Designing an antibody Fv against a Myxococcota acyl carrier protein

The binder covers a mixed surface on this acyl carrier protein: the N-terminal tail and the start of the first helix, an acidic loop, and a charged face of the C-terminal helix.

Target sequence: MTMTPAQARQRVAEALARVAPEIDLADVEDDVDLREELDIDSMDFRRFVIELCQALAVDIPEADYGRLATLGGAIEYVRERVASA

Starting Fv: VH: DVQLQESGPSLVKPSQTLSLTCSVTGDPIKIALLSWIRKFPGNRLEYMGYVDEEGDIDYNPSLKSRISITRDTSKNQYYLDLNSVTTEDTATYYCANDLEDYWGQGTLVTVSA VL: DIVLTQSPATLSVTPGNSVSLSCRASQSIYRSLHWYQQKSHESPRLLIKFADERLSGIPSRFSGSGSGTDFTLSINSVETEDFGMYFCQQSYRDPVTFGGGTKLEIK

Here is the predicted structure of the unmutated complex.
Amino acid sequence: MTMTPAQARQRVAEALARVAPEIDLADVEDDVDLREELDIDSMDFRRFVIELCQALAVDIPEADYGRLATLGGAIEYVRERVASA
Amino acid sequence: DVQLQESGPSLVKPSQTLSLTCSVTGDPIKIALLSWIRKFPGNRLEYMGYVDEEGDIDYNPSLKSRISITRDTSKNQYYLDLNSVTTEDTATYYCANDLEDYWGQGTLVTVSA
Amino acid sequence: DIVLTQSPATLSVTPGNSVSLSCRASQSIYRSLHWYQQKSHESPRLLIKFADERLSGIPSRFSGSGSGTDFTLSINSVETEDFGMYFCQQSYRDPVTFGGGTKLEIK
Repeated sequence: MTMTPAQARQRVAEALARVAPEIDLADVEDDVDLREELDIDSMDFRRFVIELCQALAVDIPEADYGRLATLGGAIEYVRERVASA
Repeated sequence: DVQLQESGPSLVKPSQTLSLTCSVTGDPIKIALLSWIRKFPGNRLEYMGYVDEEGDIDYNPSLKSRISITRDTSKNQYYLDLNSVTTEDTATYYCANDLEDYWGQGTLVTVSA
Repeated sequence: DIVLTQSPATLSVTPGNSVSLSCRASQSIYRSLHWYQQKSHESPRLLIKFADERLSGIPSRFSGSGSGTDFTLSINSVETEDFGMYFCQQSYRDPVTFGGGTKLEIK
């Protein structure tokens, strides 16, 4: 069904908080790279993806991980994926 | 199929409150997101705000203190109140779940002395 | 607010020819761009969601493309029933906004 921008942002923020609770997302620009600019390593990134899959009851193939590289990309991906489920 | 229909006055005087009702019928009847969208003369569309299935509401900041969106889930009705209208509020008003492609027929509201 | 600029404002075409309608966003909206058609005296009708996903029942002559800031709606072999207004909409960031529209009319 349809997820609003605010709902999607909240779900992404919650998943990030579970793997990197020290990050304050209120001031993060949407196009900032999560791994390079926010120091989220590959293990934490994979945990982030797992948290999203579980929270949204969706499967995220590894081919799509590049779309999750930024906050904005992740928000849009979540909205598109939930709309297609 | 879900059906949406707007109802309310077609003429409102300046400074009054414009009040519209959106009635939802059909099968299935539940709407996850209900939006109010208006089309001005000259074909400009404006997204006014929405209410979601949990009752959370978001308003377009341009309408901030003048708009109220509410619902009555027992009647499957949604309401738009727009306070202190001017002639610039003359438009066709739609209720919709736009990304699911459910639209009311639209109702023209003219604001005129 | 995210501004969507549609061009051209009016597009005159002979039925059977193909056209492209442009929508440009003031900032990246990724793929959260949707296309609507509105004929005279009708409500809007969703054609394409998320840049390129055609809705069920929409003729295959309609297609969408683009991401980021530049988006295109293409209509191959325009039919007489296609004349009317076309609007793009972004739903990436609140408030949701629409483009100013392109009027598709018979040449």

Numbering is sequential along each chain and follows no antibody scheme. Binder residues carry the prefix VH or VL, and all others belong to the target. At the start, VH meets Met1, Thr2, Thr4 and Gln7, while VL reaches Pro5, Asp30 and the stretch from Gly72 to Ala83.

All structures and outcomes here are computed, and experiments might show different effects on binding. Each mutant is made from, and compared with, the incumbent, the best design so far.

1. Proline in place of VH Leu33 is predicted to strengthen binding greatly. In CDR-H1, leucine touches Thr4, whereas proline lies against Thr2 as well. Its compact ring may fit the target's tail more closely, and its restricted backbone may steady the loop. This mutant becomes the incumbent.

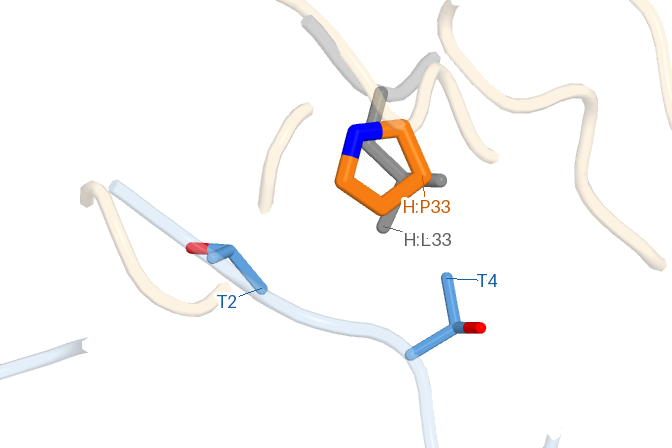
Proline in place of VH Leu33 beside Thr2 and Thr4, with the old side chain gray, the new one orange and target residues blue. These views use one predicted model apiece and draw its polar contacts as dashes; the text counts only contacts that most of the models share.

2. With aspartate in place of VH Glu53 and leucine in place of VL Tyr92, the mutant ranks higher. The shorter acid in CDR-H2 keeps the hydrogen bond to Gln7. In CDR-L3, leucine gives up tyrosine's hydrogen bond to Asp30, stays against Gly72 and Glu76, and adds Ile75, a natural hydrophobic partner. VH Tyr50 also gains contact with Pro5, and VH Asp52 settles against Gln7. Neither change can be credited alone, and both are carried forward.

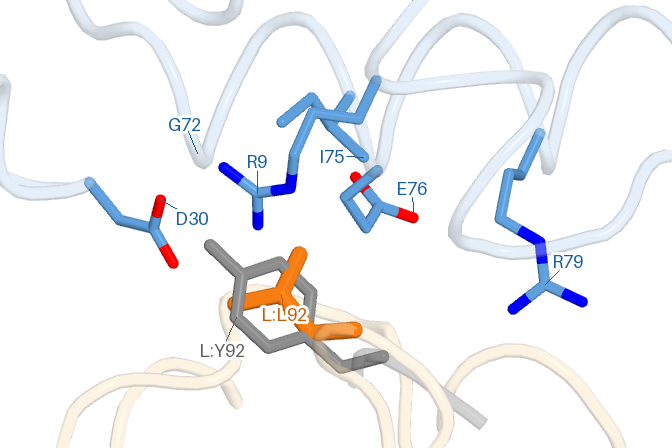
Leucine in place of VL Tyr92, with Asp30, Gly72, Ile75 and Glu76.

3. Isoleucine in place of VH Pro33, tyrosine in place of VH Asp52, threonine in place of VL Glu53 and aspartate in place of VL Ser91 give a poorer predicted binder. Isoleucine retains Thr2 and Thr4. Tyrosine rests against Thr4 and Gln7 but loses the hydrogen bond to Gln7, and VH Tyr50 leaves Pro5. The VL changes look chemically reasonable: threonine removes a negative charge near Glu80, and aspartate forms a salt bridge with Arg79. Any benefit may be masked by the VH changes, and the incumbent stays.

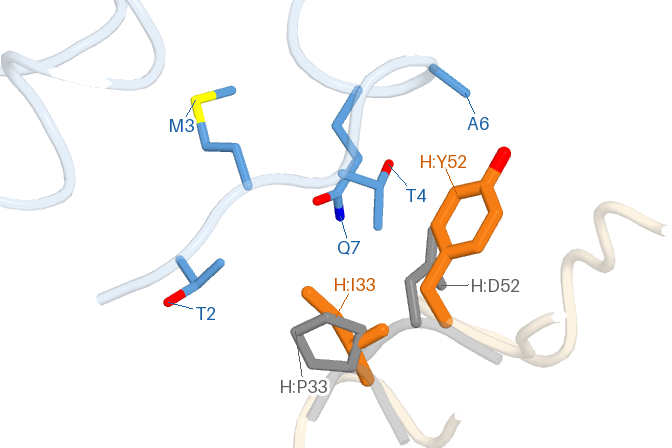
Isoleucine in place of VH Pro33 and tyrosine in place of VH Asp52, with Thr2, Thr4 and Gln7.

4. Phenylalanine in place of VH Tyr50 scores far below the incumbent. This CDR-H2 tyrosine lies against Thr4 and Pro5, and without its hydroxyl the complex cannot be modelled with confidence. The hydroxyl may matter, although the incumbent's contacts do not show why.

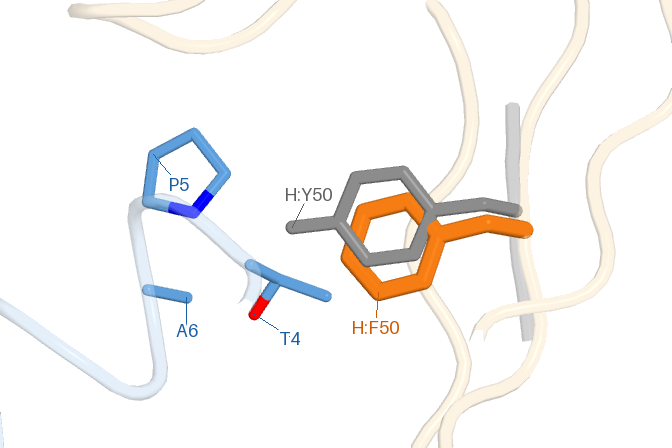
Phenylalanine in place of VH Tyr50, with Thr4, Pro5 and Ala6.

5. Histidine in place of VL Arg31 is predicted to be very harmful. The CDR-L1 arginine leans on Glu76 and forms a salt bridge with Glu80, despite the like charge of Arg67 nearby. Histidine stays against Glu76 and hydrogen-bonds to it, but the bridge disappears, as does the contact of VH Tyr50 with Pro5. A shorter, mostly neutral side chain probably serves this acidic patch less well.

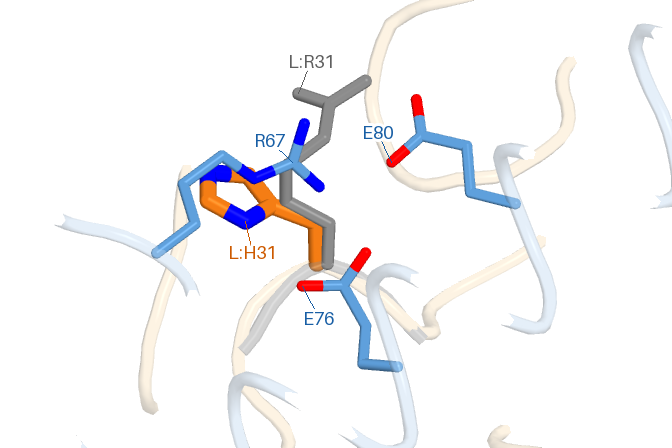
Histidine in place of VL Arg31, with Arg67, Glu76 and Glu80.

6. The mutant with histidine in place of VL Tyr30 ranks much lower. In CDR-L1, tyrosine covers Gly72, Gly73 and Glu76 and hydrogen-bonds to Thr70 and the backbone of Asp30. Histidine covers the same patch but exchanges those bonds for one to the Gly73 backbone, and VH Tyr50 loses Pro5. Glycines leave room for a flat ring, but the smaller ring seems to lack the reach to tie in the neighbouring loops.

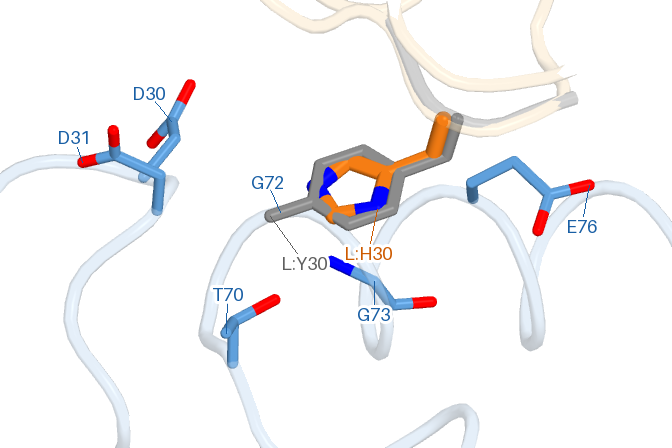
Histidine in place of VL Tyr30, with Asp30, Thr70, Gly72, Gly73 and Glu76.

7. Leucine in place of VH Tyr50, together with arginine in place of VL Asp94, is predicted to weaken binding sharply. Both original residues touch Pro5, and no reliable arrangement emerges for the mutant. A long cation may be unwelcome at the start of a helix, where the backbone tends to favor negative charge, but the two effects are not separated here.

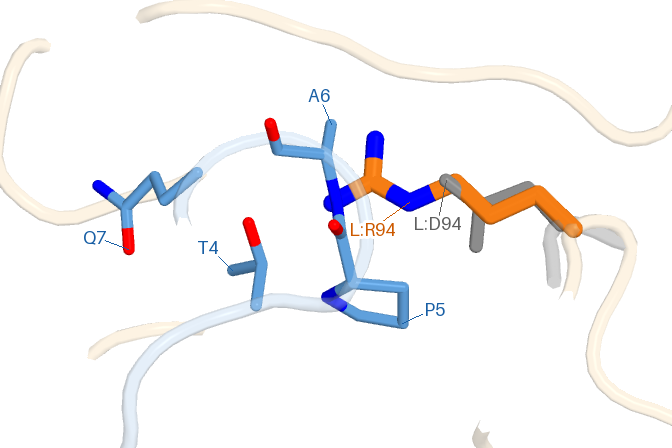
Arginine in place of VL Asp94, laid onto the incumbent's pose, with Thr4, Pro5, Ala6 and Gln7.

8. Tyrosine in place of VL Ser91 and serine in place of VL Val96 are predicted to be harmless as a pair, ranking about level with the incumbent. In CDR-L3, tyrosine keeps the backbone hydrogen bond to Arg79 and trades serine's side-chain bond for packing against Arg79 and Pro5. The new serine lacks valine's faint contact with Pro5. VH Glu100 gains contacts with Met1 and the Thr2 backbone, and VL Glu53 bonds to Ser84, while VH Tyr50 loses Pro5, VL Tyr30 loses Asp30 and VL Arg31 loses Glu76. Gains and losses appear to cancel, and neither change is kept.

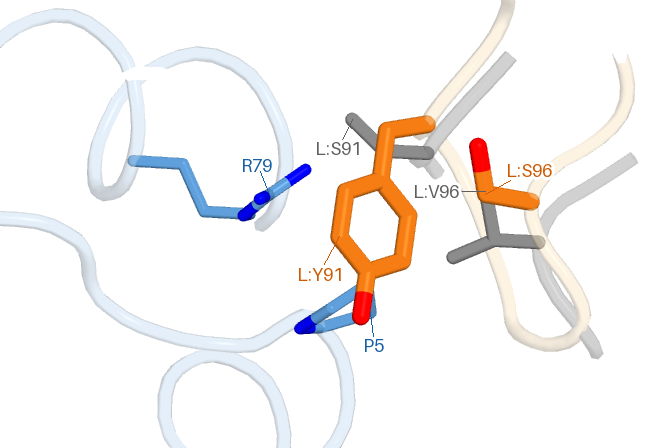
Tyrosine in place of VL Ser91 and serine in place of VL Val96, with Pro5 and Arg79.

9. Tyrosine in place of VH Asp52 and aspartate in place of VH Glu100 make a much poorer predicted binder. The shortened CDR-H3 acid still hydrogen-bonds to Thr2. As in mutant 3, tyrosine lies against Thr4 and Gln7 without the hydrogen bond to Gln7, and VH Tyr50 loses Pro5. The repetition suggests that a small acceptor suits Gln7 better than a bulky ring, though neither mutant isolates that change.

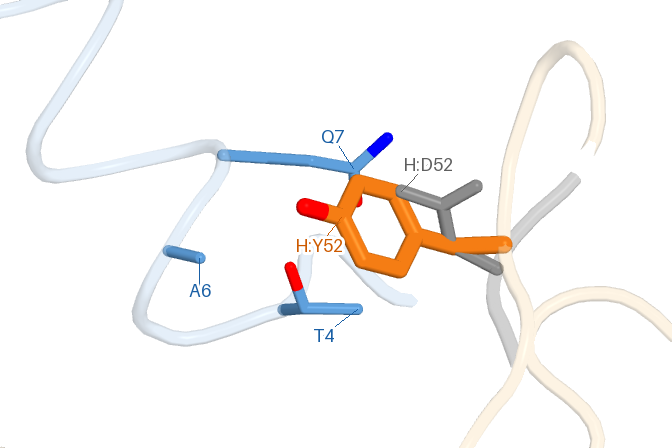
Tyrosine in place of VH Asp52, with Thr4, Ala6 and Gln7.

10. With proline in place of VH Ile29, serine in place of VH Asp52, glutamate in place of VL Phe50 and threonine in place of VL Ser91, the design ranks far lower. Its placement on the target is uncertain. The original residues respectively graze Met1, bond to Gln7, cover Arg79, Glu80 and Ala83, and bond to Arg79. Swapping the CDR-L2 ring for an acid near Glu80 is one plausible cost among several.

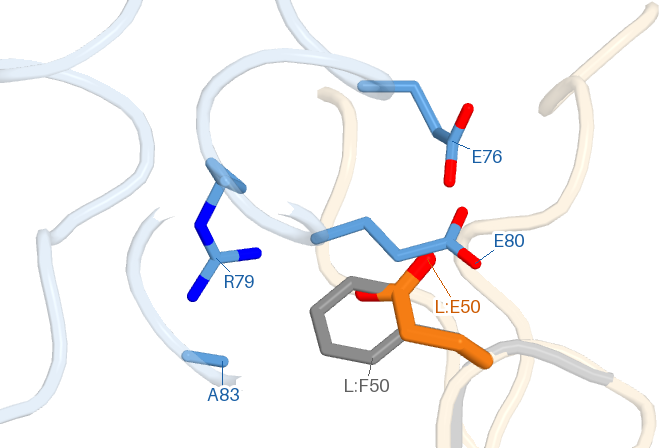
Glutamate in place of VL Phe50, laid onto the incumbent's pose, with Glu76, Arg79, Glu80 and Ala83.

11. Leucine in place of VH Tyr50, this time alone, scores below the incumbent. It keeps Thr4 but not Pro5, and VL Asp94 also loses Pro5, while VL Glu53 gains a hydrogen bond to Ser84. The milder loss suggests that the arginine added to the damage in mutant 7. Both leucine and phenylalanine lack tyrosine's hydroxyl, but the contacts leave unexplained why leucine fares better than phenylalanine.

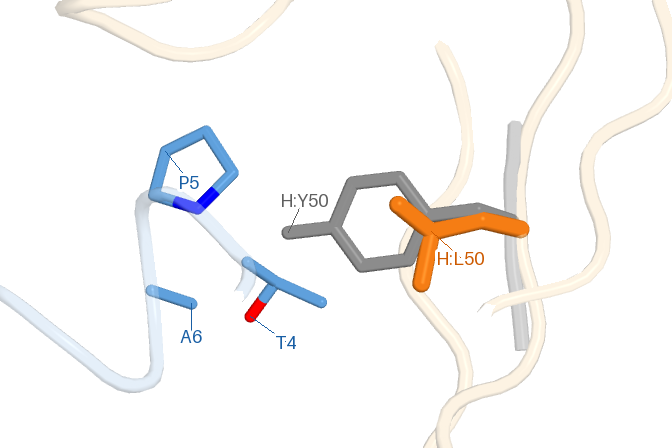
Leucine in place of VH Tyr50, with Thr4, Pro5 and Ala6.

12. Arginine in place of VH Leu99 is predicted to weaken binding severely. This CDR-H3 leucine rests against Thr2, and the mutant yields no trustworthy model of the complex. A long, charged side chain may be hard to accommodate where a compact hydrophobic one meets the tail.

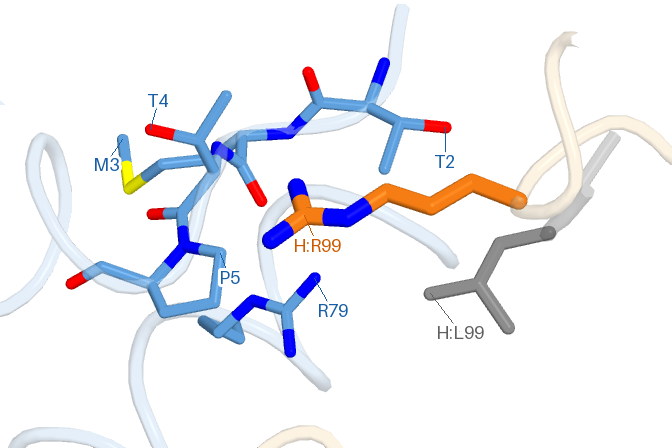
Arginine in place of VH Leu99, laid onto the incumbent's pose, with Thr2, Thr4, Pro5 and Arg79.

13. Lysine in place of VL Arg31 and asparagine in place of VL Asp94 rank far below the incumbent. No dependable pose is found. Lysine preserves the charge but lacks the broad guanidinium group of the arginine that meets Glu76 and Glu80, and asparagine removes the charge beside Pro5. Either could be responsible, conservative as both look.

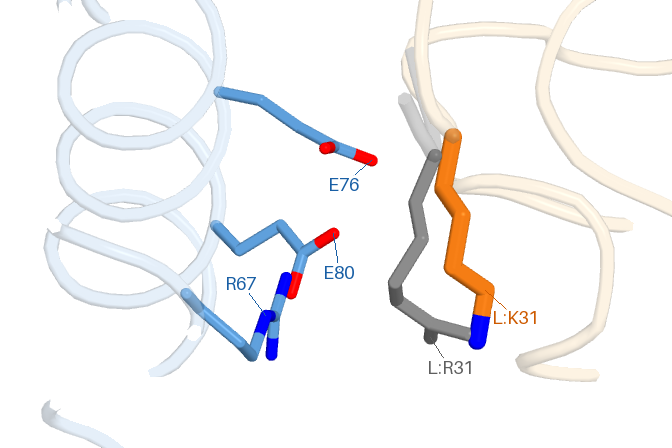
Lysine in place of VL Arg31, with Arg67, Glu76 and Glu80.

14. Tyrosine in place of VH Leu99 with threonine in place of VL Phe50 is predicted to be very harmful. Tyrosine maintains the contact with Thr2. Threonine touches only Glu80, leaving Arg79 and Ala83, and VH Tyr50 loses Pro5. Reduced coverage of the C-terminal helix is a likely cause, although the bulkier CDR-H3 residue may contribute.

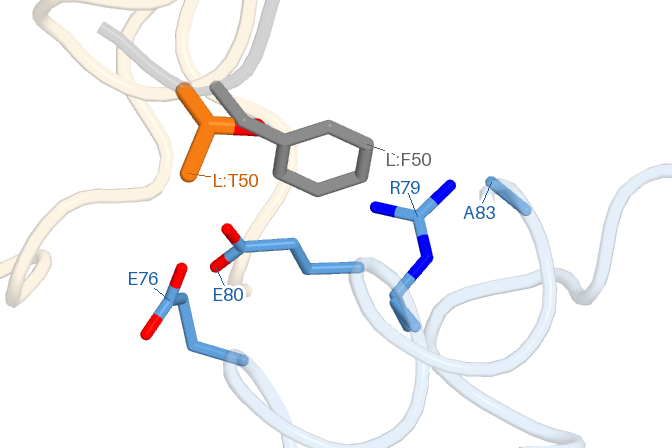
Threonine in place of VL Phe50, with Arg79, Glu80 and Ala83.

15. Arginine in place of both VL Tyr30 and VL Ser91 gives a far poorer predicted binder. The mutant cannot be placed confidently. One change removes the ring over Gly72 and Gly73, and the other puts a positive charge where serine bonds to Arg79. Lost packing and repulsion may both play a part.

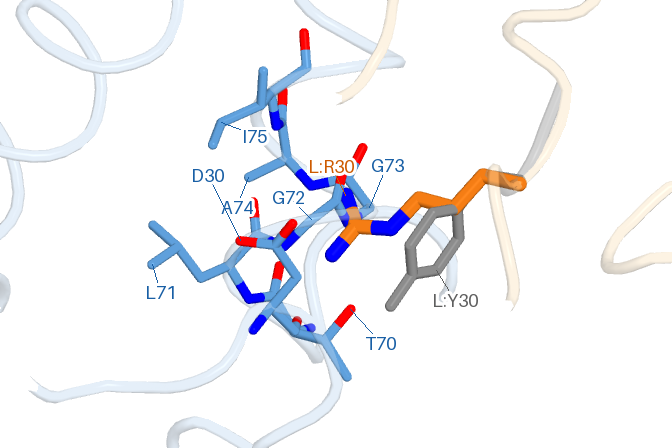
Arginine in place of VL Tyr30, laid onto the incumbent's pose, with Asp30, Thr70, Gly72 and Gly73.

16. Asparagine in place of VL Val96 scores far below the incumbent. Both side chains only brush Pro5, so direct contact explains little. Elsewhere, packing is lost between VH Tyr50 and Pro5, VH Asp52 and Gln7, and VL Leu92 and Ile75. Valine may support the surrounding loops, although serine is tolerated here alongside the tyrosine of mutant 8.

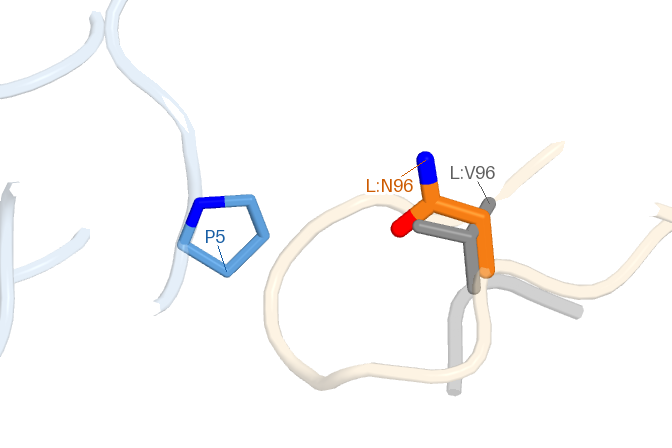
Asparagine in place of VL Val96, with Pro5.

17. With leucine in place of VL Tyr30, the mutant ranks much lower. Its binding geometry remains unresolved. Leucine offers neither a flat ring for Gly72 and Gly73 nor a hydroxyl for Thr70 and Asp30. Taken with histidine and arginine, this suggests that the site favors tyrosine's combination of shape, reach and hydrogen bonding.

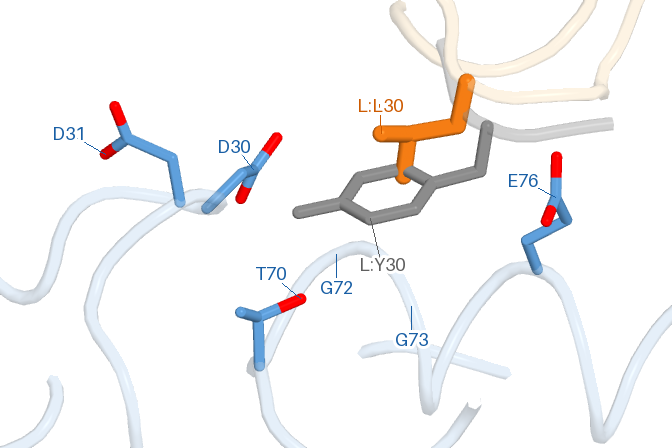
Leucine in place of VL Tyr30, with Asp30, Thr70, Gly72 and Gly73.

18. Arginine in place of VH Ile29, valine in place of VH Asp58, tryptophan in place of VL Phe50 and aspartate in place of VL Ser91 are together predicted to strengthen binding. Arginine makes no lasting contact with the target, and valine just grazes Ala6. Tryptophan covers Arg79 and Glu80, though not Ala83. Aspartate keeps the backbone hydrogen bond to Arg79 and forms a salt bridge with it, and VH Tyr50 gains a hydrogen bond to the Ala6 backbone. The ring and charge around Arg79 are an appealing explanation, but no change is isolated, and the same bridge appears in the lower-ranked mutant 3. All four changes are kept.

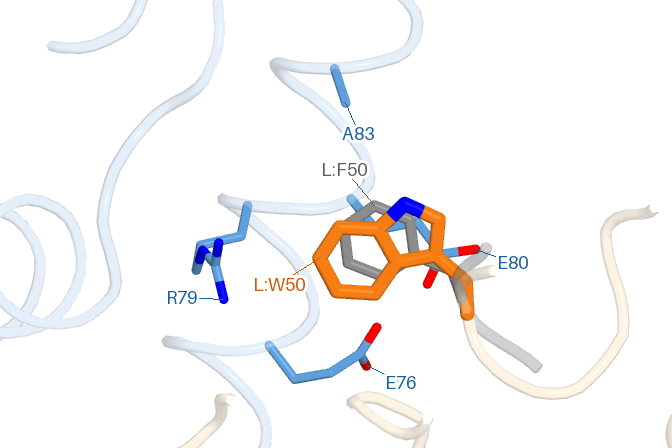
Tryptophan in place of VL Phe50, with Glu76, Arg79, Glu80 and Ala83.

Mutant 18 is the best design overall and carries the changes of mutants 1 and 2. It ranks far above the starting Fv, and its interface is modelled with confidence.

Final Fv: VH: DVQLQESGPSLVKPSQTLSLTCSVTGDPRKIAPLSWIRKFPGNRLEYMGYVDDEGDIVYNPSLKSRISITRDTSKNQYYLDLNSVTTEDTATYYCANDLEDYWGQGTLVTVSA VL: DIVLTQSPATLSVTPGNSVSLSCRASQSIYRSLHWYQQKSHESPRLLIKWADERLSGIPSRFSGSGSGTDFTLSINSVETEDFGMYFCQQDLRDPVTFGGGTKLEIK

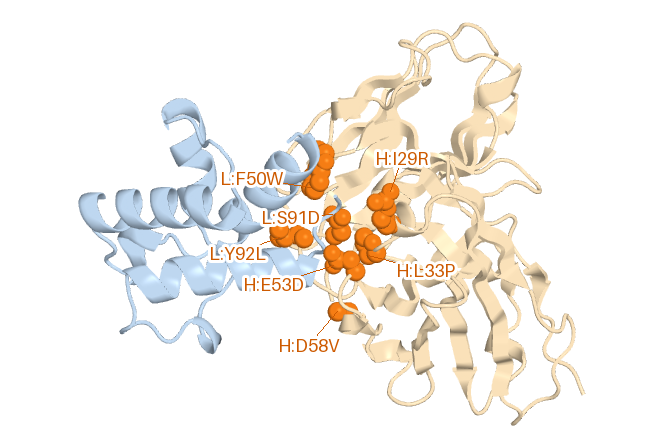
The whole final complex, with the target pale blue, the binder pale orange and side chains that differ from the start as orange spheres.

Along the target's N-terminus, the predictions favor proline at VH 33 against Thr2 and Thr4, the one improvement traced to a single change. They also favor tyrosine at VH 50 against Thr4, Pro5 and Ala6, and, less certainly, short acids at VH 52 and VH 53 for Gln7. VH Glu100 bonds to Thr2, and VL Asp94 touches Pro5.

Around the C-terminal helix, they favor tyrosine at VL 30 over the glycines and arginine at VL 31 for Glu80, while VL Arg93 pairs with Asp30. Leucine at VL 92 beside Ile75, a large aromatic at VL 50 over Arg79 and Glu80, and aspartate at VL 91 for Arg79 are supported only in combination with other changes.

The predictions argue against replacing VH Tyr50, VL Tyr30 or VL Arg31, even with similar residues, and against arginine at VH 99 or asparagine at VL 96. With weaker evidence, they also disfavor a bulky ring at VH 52, a small or acidic residue at VL 50, and positive charge at VL 91 or VL 94.